The target is the bacterial 50S ribosomal protein L14.

Target sequence: MRKGLLKCKVGKGMFKGEKIVAFDVVGGKVNSTIVNEKDVEGTFLKVKICKTRRNGNEILVRIPGEPFSSRKIWIPKSRVWVPA

Starting nanobody, numbered sequentially like the target: QVQLVESGGGSVQAGGSLRLSCAASGYSLSNYIMGWFRQAPGKEREGVAALYGRRGRPYYADSVKGRFTVSLDNAKNTVYLQMNSLKPEDTALYYCAAQPGRLPRSLLDKPLDYWGQGTQVTVSA

Here is the predicted structure of the unmutated complex.
């Protein structure tokens, strides 16, 4: 499973070692979730790349985190960086 | 504005039980990270137990694991802390705290921790 970096906004979690992240999803909407701080680098969330939509403009990613959002979600390709 | 009201504190002998309640108004607790914290005189405030939304796994400090249980009643919008086998070292002011588990990007840089005023638990030998 290929790793990706999802552009996000990062906020402070209530418990030590946690962050809240928010990110754009397909449809012009914003999702958010709680993650371990190790899953965040600067303004990027570490994700796993599942597949790319036929038109190549949307990427299905697996988000680390807890129960407030879908684990797999479609993200605009412009918000995801894929390391070489 | 989220309002958190704790209740259920009091005095009990060692080995006894108490149940703390934290009622919330203004928001559904199923979308929040709810935590119980405590502070004894002369000590730093410490996390005791947390519940990560309706489906999240509970978290417990090592000192209370197996004795304390955190739960959520969605219908009453209330989180509970069941405290069994109480020890004198559990004596403290207990606080309920909440943080939204979902936030718009524009609010992530603001302090959104909500705290109750606390309820005293005193455990005598």
């Amino acid at each position: 499973m290929r790793k990706g970096l999802l552009k996000c906004k990062v906020g402070k979690g209530m418990f030590k070692g946690e962050k809240i992240v928010a990110f754009d999803v397909v449809g012009g909407k914003v999702n958010s979730t709680i993650v371990n701080e190790k899953d965040v680098e600067g303004t990027f969330l570490k994700v796993k790349i599942c597949k790319t939509r036929r038109n190549g403009n949307e990427i299905l990613v697996r988000i680390p985190g807890e129960p407030f959002s879908s684990r797999k979600i479609w993200i605009p390709k412009s918000r995801v960086w894929v390391p070489a | 504005q989220v309002q958190l009201v704790e209740s259920g504190g009091g005095s009990v002998q060692a080995g006894g039980s108490l149940r703390l309640s934290c009622a919330a108004s203004g928001y559904s607790l199923s979308n929040y990270i709810m935590g119980w914290f405590r502070q004894a005189p002369g000590k730093e405030r410490e996390g005791v137990a947390a519940l990560y939304g309706r489906r999240g796994r509970p978290y417990y400090a090592d000192s209370v694991k197996g004795r304390f249980t955190v739960s959520l009643d969605n219908a009453k919008n209330t989180v509970y802390l069941q405290m069994n086998s109480l020890k004198p070292e559990d004596t403290a002011l207990y606080y309920c705290a909440a943080q939204p588990g979902r936030l718009p990007r524009s609010l992530l840089d603001k302090p959104l921790d909500y705290w109750g005023q606390g309820t005293q638990v005193t455990v005598s030998a």

Every structure and outcome here is a computed prediction, and nothing has been measured in a lab.

## Step 1: Positions 50, 108 and 113

Problem: What happens on swapping the nanobody's alanine 50 to asparagine in CDR2, with leucine 108 to alanine and aspartate 113 to proline in CDR3?

Solution: Predicted binding is about the same, so the starting design remains the running best. Neither version has a reliable placement on the target, leaving no contacts to interpret.

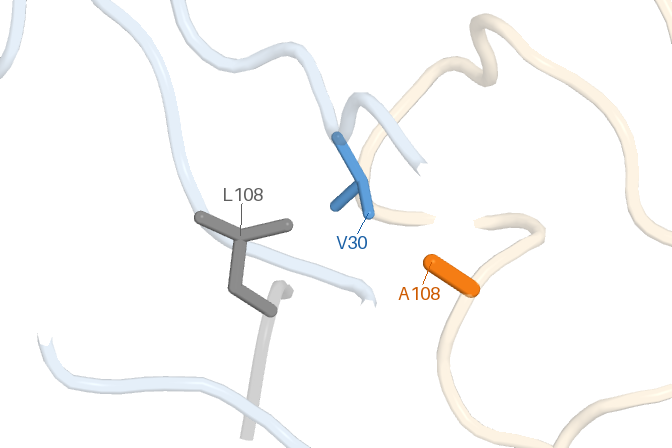
Leucine 108 to alanine near the target's Val30, with the old binder laid onto the new pose; close-ups show old side chains in gray, new ones in orange and target residues in blue. Dashes in these pictures mark polar contacts in a single prediction; only those that persist from model to model count as bonds in the text.

## Step 2: Position 100

Problem: How does the starting design respond to swapping proline 100 to isoleucine in CDR3?

Solution: The variant is a poorer predicted binder and is dropped. Its position on the target is uncertain before and after, so contacts cannot explain the decline.

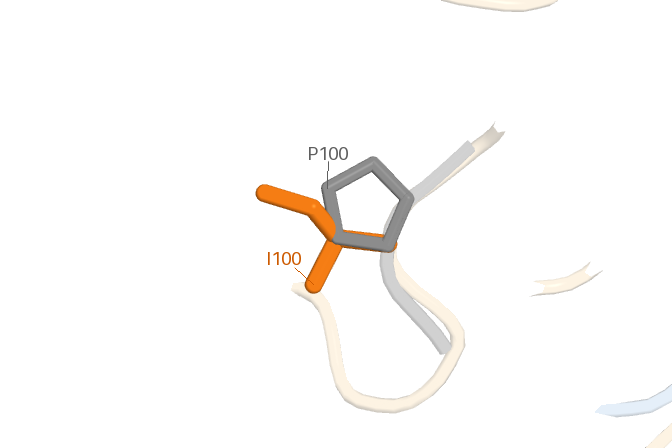
Proline 100 to isoleucine, with the old binder laid onto the new pose and no target residue near enough to draw.

## Step 3: Positions 33 and 52

Problem: What follows from swapping isoleucine 33 to asparagine in CDR1 and tyrosine 52 to arginine in CDR2?

Solution: The modelled interface improves, and this becomes the running best. The nanobody now has a defined placement. Asn33 rests against the target's Ile34 and Phe68, while Arg52 lies along the target's Phe15 and Ile34 and forms a salt bridge with its Glu18. Arginine suits such a mixed surface, with a hydrocarbon stem for nonpolar neighbours and a positive tip for an acid. The swaps arrive together, however, so neither can take sole credit.

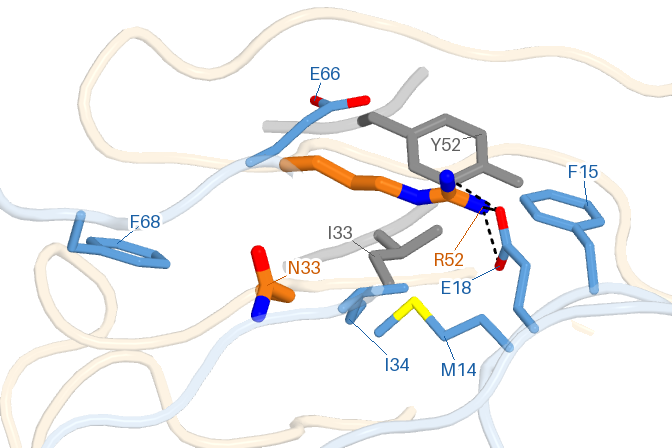
Tyrosine 52 to arginine and isoleucine 33 to asparagine, with the target's Met14, Phe15, Glu18, Ile34, Glu66 and Phe68.

## Step 4: Position 101

Problem: What does swapping glycine 101 to arginine do in CDR3?

Solution: It is predicted to weaken binding, so glycine stays. The backbone of Gly101 hydrogen bonds to the target's Ser32, including to its backbone, whereas the arginine variant cannot be placed reliably. A long side chain probably interferes with so close an approach between the chains.

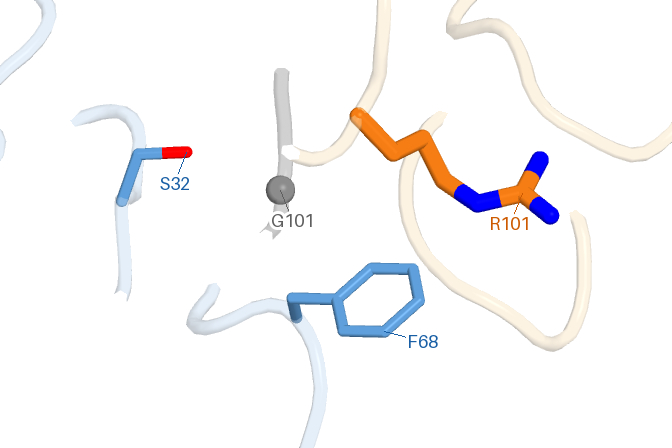
Glycine 101 to arginine, with the target's Ser32 and Phe68.

## Step 5: Position 99

Problem: How does the design fare on swapping glutamine 99 to alanine in CDR3?

Solution: Expected binding hardly changes, and the running best stands. Gln99 hydrogen bonds to the backbone of the target's Lys12 and touches its Met14 and Ile20. Alanine keeps only the Ile20 contact, and the binder's Gly101 also gives up a hydrogen bond to the target's Ser32. Glutamine's polar tip therefore seems dispensable.

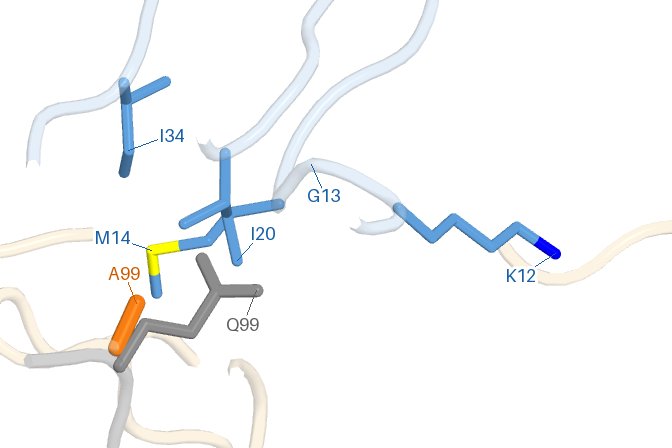
Glutamine 99 to alanine, with the target's Lys12, Gly13, Met14, Ile20 and Ile34.

## Step 6: Positions 52 and 109

Problem: What comes of swapping arginine 52 to leucine in CDR2 and aspartate 109 to serine in CDR3?

Solution: The result is expected to be a weaker binder and is set aside. Its placement becomes uncertain. Asp109 only grazed the target's Lys9, whereas Arg52 paired with the target's Glu18, which uncharged leucine cannot do. That makes position 52 the likelier cause, though the swaps are not separated.

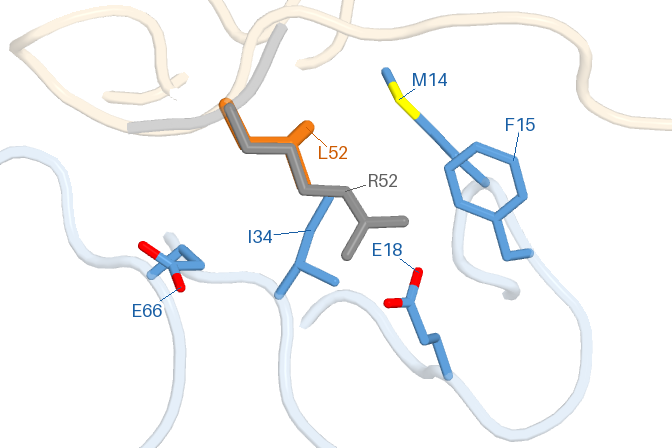
Arginine 52 to leucine, with the target's Met14, Phe15, Glu18, Ile34 and Glu66.

## Step 7: Position 100

Problem: With Asn33 and Arg52 in place, what is the effect of swapping proline 100 to isoleucine?

Solution: This is a far better predicted binder and becomes the running best. Proline touched the target's Ile20; isoleucine also reaches Ala22 and Val30, keeping the backbone hydrogen bond to Ser32. Its branched hydrocarbon side chain plausibly covers this nonpolar strand surface better.

The binder's CDR2 gains too: Arg52 adds a salt bridge to the target's Glu66, Arg54 bonds backbone to backbone with Phe68, and Tyr59 meets Phe15. Meanwhile the binder's Asn33, Arg105 and Leu108 lose contact with the target's Ile34, Asp24 and Val30, respectively. The same swap hurt in step 2, suggesting that it pays only once the nanobody is seated.

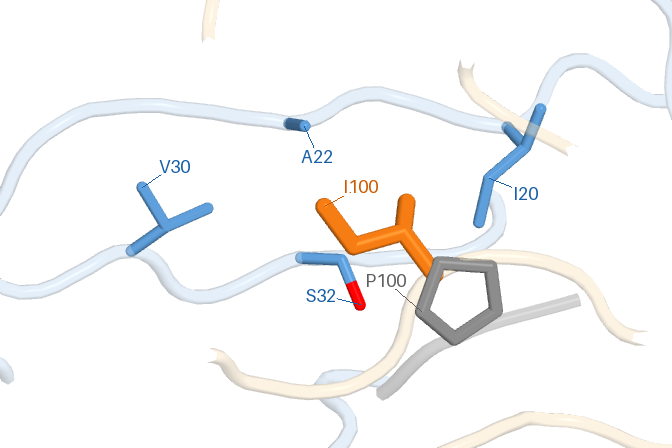
Proline 100 to isoleucine, with the target's Ile20, Ala22, Val30 and Ser32.

## Step 8: Position 102

Problem: What changes on swapping arginine 102 to serine in CDR3?

Solution: The modelled interface is about as good as before, and arginine is retained. Serine still touches the target's Phe68 and adds a hydrogen bond to the backbone of its Val30. The binder's Arg54 gains a hydrogen bond to the target's Ser69, but Ser106 loses its bonds to the target's Asp24 and Gly28. These changes may simply cancel.

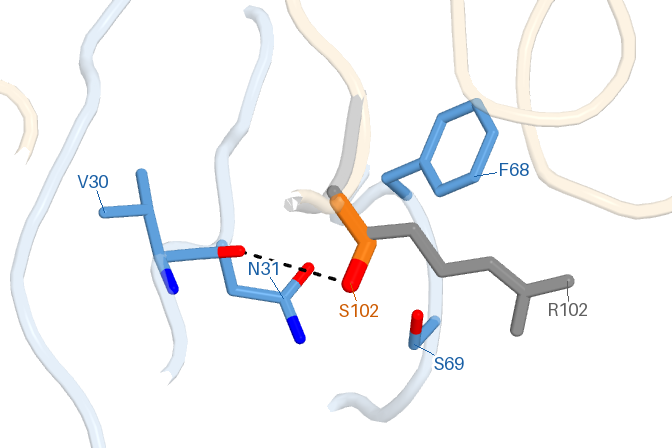
Arginine 102 to serine, with the target's Val30, Asn31, Phe68 and Ser69.

## Step 9: Positions 35, 52 and 110

Problem: What results from swapping glycine 35 to arginine in CDR1, arginine 52 to serine in CDR2 and lysine 110 to alanine in CDR3?

Solution: The modelled interface deteriorates sharply, and none of the swaps is kept. Arg35 makes fuller contact with the target's Met14, and Ala110 preserves the backbone hydrogen bond to its Lys9. Short, neutral Ser52 still touches the target's Glu66 but forfeits the salt bridges and the contacts with Phe15 and Ile34. The binder's Arg54 also loses its backbone bond to the target's Phe68. Removing Arg52 is a likely contributor.

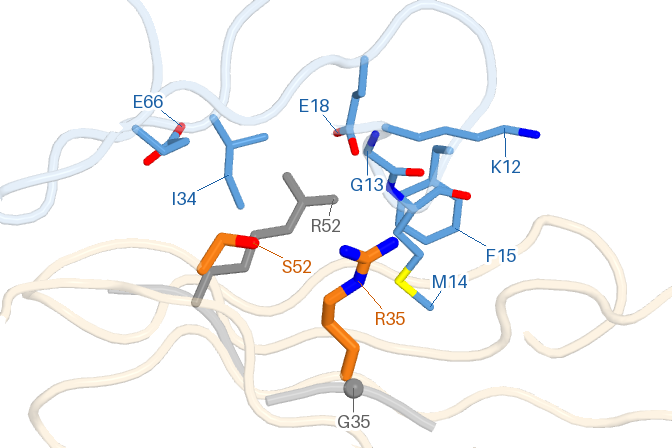
Arginine 52 to serine and glycine 35 to arginine, with the target's Lys12, Gly13, Met14, Phe15, Glu18, Ile34 and Glu66.

## Step 10: Positions 103 and 110

Problem: Within CDR3, what is the effect of swapping leucine 103 to isoleucine and lysine 110 to glutamine?

Solution: Together they are predicted to weaken binding, so the running best is unchanged. Ile103 keeps leucine's side-chain contact and backbone bond with the target's Val30. Gln110, however, only brushes the target's Lys9, and the binder's Ser106 loses its backbone bond to the target's Gly28. The loop may sit less snugly, but which swap is responsible is unclear.

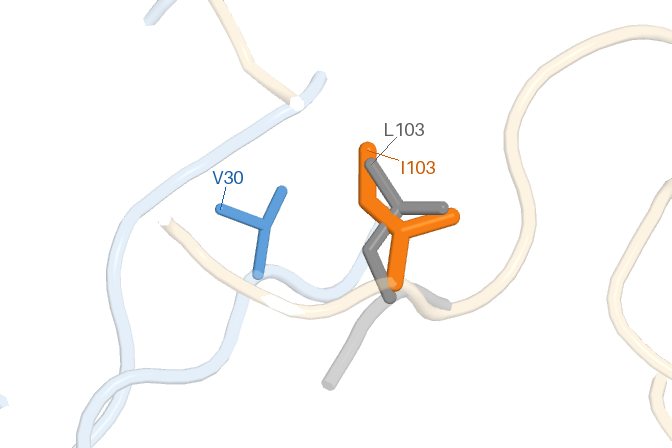
Leucine 103 to isoleucine, with the target's Val30.

## Step 11: Positions 30, 33 and 110

Problem: What happens on swapping serine 30 to tyrosine and asparagine 33 to tryptophan in CDR1, with lysine 110 to tyrosine in CDR3?

Solution: The variant is a much poorer predicted binder and is discarded. Tyr30 skims the target's Phe68 as serine did, and Tyr110 keeps the backbone bond to its Lys9. Trp33 spreads beyond the target's Phe68 to Ile20, Thr33, Ile34 and Pro67, and hydrogen bonds to Ser32. Elsewhere, the binder's Arg57 loses a salt bridge to the target's Glu66, and Ser106 a hydrogen bond to the target's Asp24.

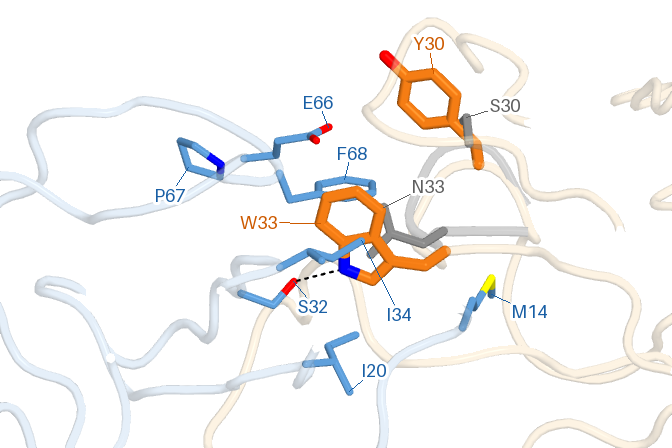
Asparagine 33 to tryptophan and serine 30 to tyrosine, with the target's Met14, Ile20, Ser32, Ile34, Glu66, Pro67 and Phe68.

## Step 12: Position 33

Problem: What does swapping asparagine 33 to tryptophan do alone?

Solution: It is predicted to weaken binding greatly, so Asn33 stays. This swap alone could thus account for the drop in step 11. Tryptophan makes the same broad contacts, and the binder's Tyr59 gains contact with the target's Glu66, so the contacts do not explain the loss. Perhaps the large ring crowds the space between the target's Ile34 and Phe68.

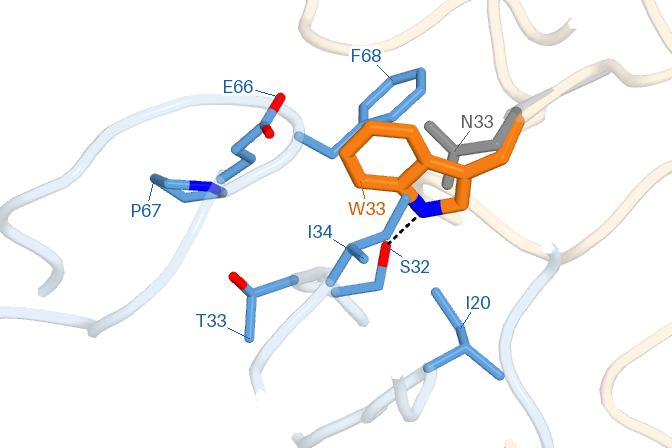
Asparagine 33 to tryptophan, with the target's Ile20, Ser32, Thr33, Ile34, Glu66, Pro67 and Phe68.

## Step 13: Position 53

Problem: How does swapping glycine 53 to aspartate in CDR2 affect the design?

Solution: A far weaker binder is expected, and glycine remains. Gly53 only just reaches the target's Phe68, yet with aspartate the whole placement becomes uncertain. The loop may need glycine's backbone freedom, or may lack room for a side chain.

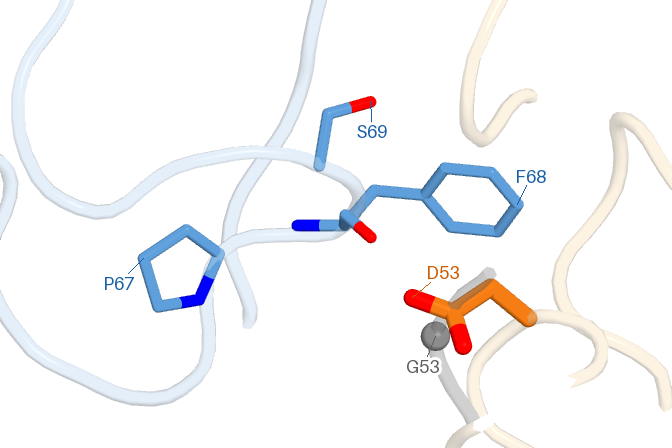
Glycine 53 to aspartate, with the variant laid onto the earlier design's pose beside the target's Pro67, Phe68 and Ser69.

## Step 14: Position 52

Problem: What follows from swapping arginine 52 to tyrosine, the starting residue?

Solution: The modelled interface deteriorates greatly, and Arg52 is kept. Tyrosine touches the target's Met14, Phe15, Glu18, Ile34 and Glu66 and hydrogen bonds to Glu18, but being neutral it forms no salt bridge. This single swap isolates arginine's value and suggests that its charge matters more than broad contact.

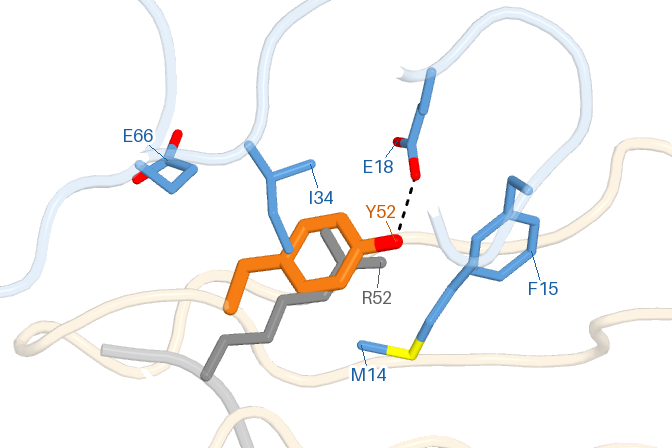
Arginine 52 to tyrosine, with the target's Met14, Phe15, Glu18, Ile34 and Glu66.

## Step 15: Positions 54, 99 and 110

Problem: What comes of swapping arginine 54 to glycine in CDR2, with glutamine 99 to leucine and lysine 110 to glutamine in CDR3?

Solution: The combination is expected to be a stronger binder and becomes the running best. Leu99 gives up the hydrogen bond to the target's Lys12 and lies against its Gly13, Met14 and Ile20, a nonpolar patch suited to leucine. Gly54 sheds the side-chain contact with the target's Phe68 but keeps the backbone bond, and Gln110 keeps its backbone bond to the target's Lys9. The binder's Ala50 and Arg52 now reach the target's Met14, and Asn33 regains the target's Ile34. Closer packing around Met14 may explain the gain, though no swap is isolated.

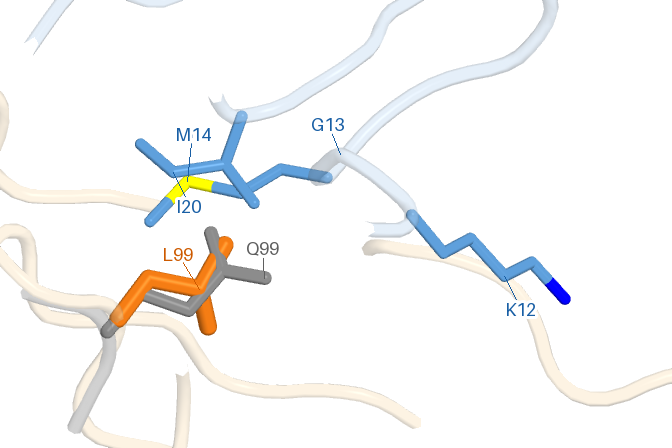
Glutamine 99 to leucine, with the target's Lys12, Gly13, Met14 and Ile20.

## Step 16: Positions 53 and 54

Problem: What happens in CDR2 on swapping glycine 53 to lysine and glycine 54 to lysine?

Solution: Predicted binding weakens drastically, and the glycines stay. The pair sat beside the target's Phe68, with Gly54 bonded to its backbone, but the variant has no dependable placement. Position 54 previously accommodated arginine, whereas position 53 did not tolerate aspartate, so Lys53 is the stronger suspect.

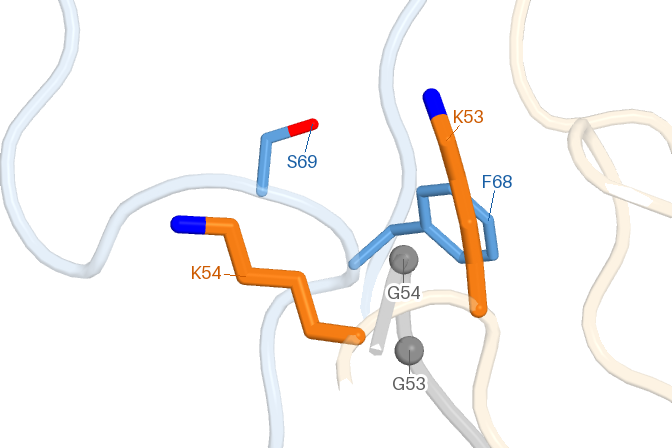
Glycine 54 to lysine and glycine 53 to lysine, with the variant laid onto the earlier design's pose beside the target's Phe68 and Ser69.

## Step 17: Positions 50 and 52

Problem: How does the design respond to swapping alanine 50 to tyrosine and arginine 52 to methionine in CDR2?

Solution: It is a far poorer predicted binder, so neither swap carries forward. Tyr50 reaches past the target's Met14 to Phe15 and Ile34, which Arg52 had covered. Met52 touches only the target's Glu66 and has no charge to pair with it. The binder's Gly54, Tyr59 and Leu103 lose their links to the target's Phe68, Phe15 and Val30, respectively. Added bulk apparently cannot replace the salt bridges, and may itself disturb the fit.

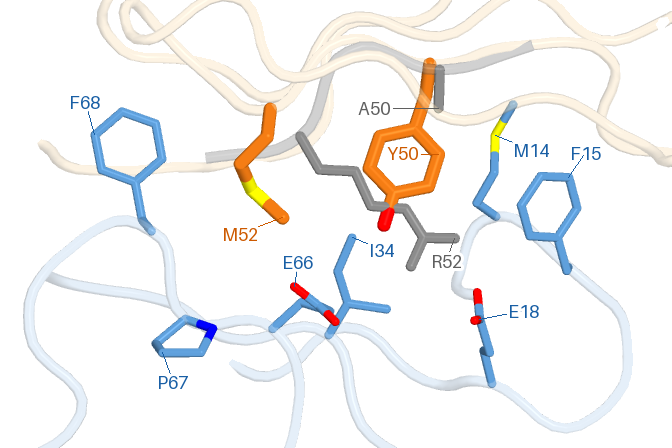
Arginine 52 to methionine and alanine 50 to tyrosine, with the target's Met14, Phe15, Glu18, Ile34, Glu66, Pro67 and Phe68.

## Step 18: Positions 53, 104 and 107

Problem: What results from swapping glycine 53 to glutamate in CDR2, with proline 104 to methionine and leucine 107 to arginine in CDR3?

Solution: The modelled interface deteriorates severely, and the running best holds. Leu107 nestled among the target's Lys9, Ala22 and Val30, with its backbone bonded to Asp24; arginine merely grazes Val30. Met104 gains contact with the target's Lys29 and Asn31, but Glu53 finds no lasting partner, and the binder's Asn33 and Gly54 lose their links to the target's Phe68. Losing Gly53 and placing a charge on a largely nonpolar patch could each contribute.

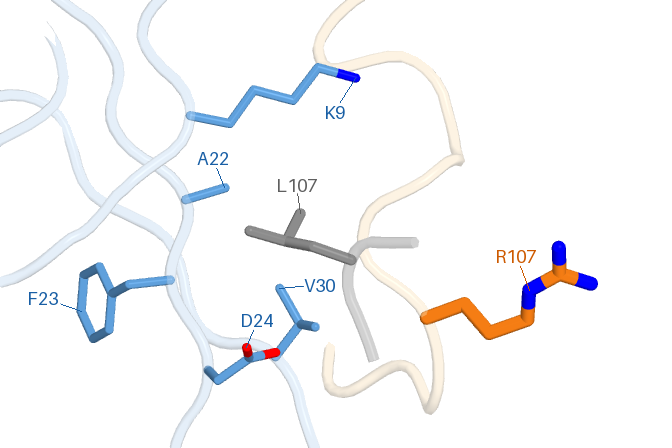
Leucine 107 to arginine, with the target's Lys9, Ala22, Phe23, Asp24 and Val30.

## Step 19: Positions 33 and 52

Problem: What is the effect of swapping asparagine 33 to leucine in CDR1 and arginine 52 to histidine in CDR2?

Solution: The variant is expected to be a much weaker binder and is dropped. It can no longer be placed with confidence. Histidine is shorter than arginine and mostly neutral, so it probably cannot bridge the target's Glu18 and Glu66. Leucine's own effect beside the target's Ile34 and Phe68 is not isolated.

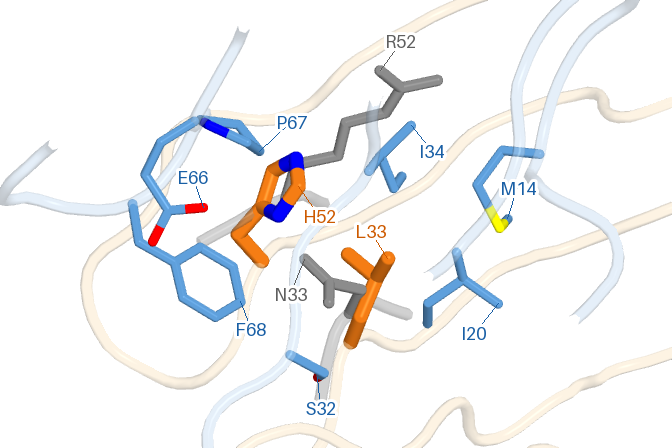
Arginine 52 to histidine and asparagine 33 to leucine, with the target's Met14, Ile20, Ser32, Ile34, Glu66, Pro67 and Phe68.

## The overall best design

The design from step 15 is the overall best, a far better predicted binder than the start, with a confidently modelled interface. It carries Asn33 and Arg52 from step 3, Ile100 from step 7, and Gly54, Leu99 and Gln110 from step 15.

Final sequence: QVQLVESGGGSVQAGGSLRLSCAASGYSLSNYNMGWFRQAPGKEREGVAALRGGRGRPYYADSVKGRFTVSLDNAKNTVYLQMNSLKPEDTALYYCAALIGRLPRSLLDQPLDYWGQGTQVTVSA

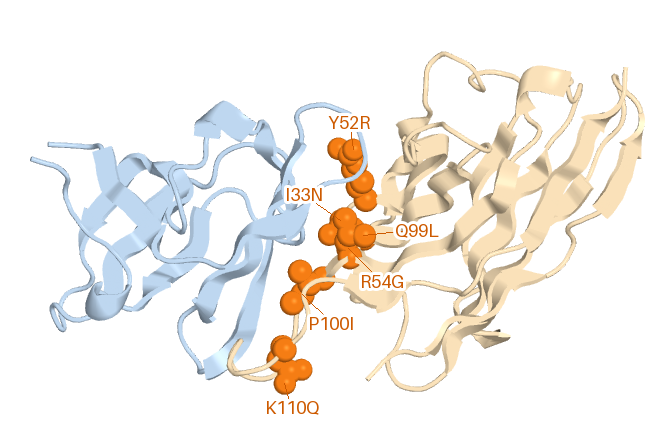
The whole final complex, with the target in pale blue, the binder in pale orange and the side chains that differ from the start as orange spheres.

## What this target wants

The predictions favor arginine at binder position 52, pairing with the target's Glu18 and Glu66 while lying against Met14, Phe15 and Ile34. Around it, the binder's Phe37 and Ala50 meet the target's Met14, and Tyr59 meets the target's Phe15 and Glu66. Compact Asn33 and Gly53 suit the region beside the target's Phe68.

In CDR3, the favored design puts aliphatic side chains at 99, 100, 103, 107 and 112, covering the target's Val10, Met14, Ile20, Ala22 and Val30, with Ile100 the best supported. Backbone hydrogen bonds run from binder positions 101, 103 and 106 to the target's Ser32, Val30 and Gly28, and glycine is preferred at 101. Positions 54 and 110 bond through their backbones to the target's Phe68 and Lys9, and their side chains appear less critical.

The predictions argue against replacing Arg52 or Gly53, against tryptophan at 33 and arginine at 101, and, less certainly, against arginine at 107. They favor matched charge and a close backbone fit over large side chains that simply touch more of the target.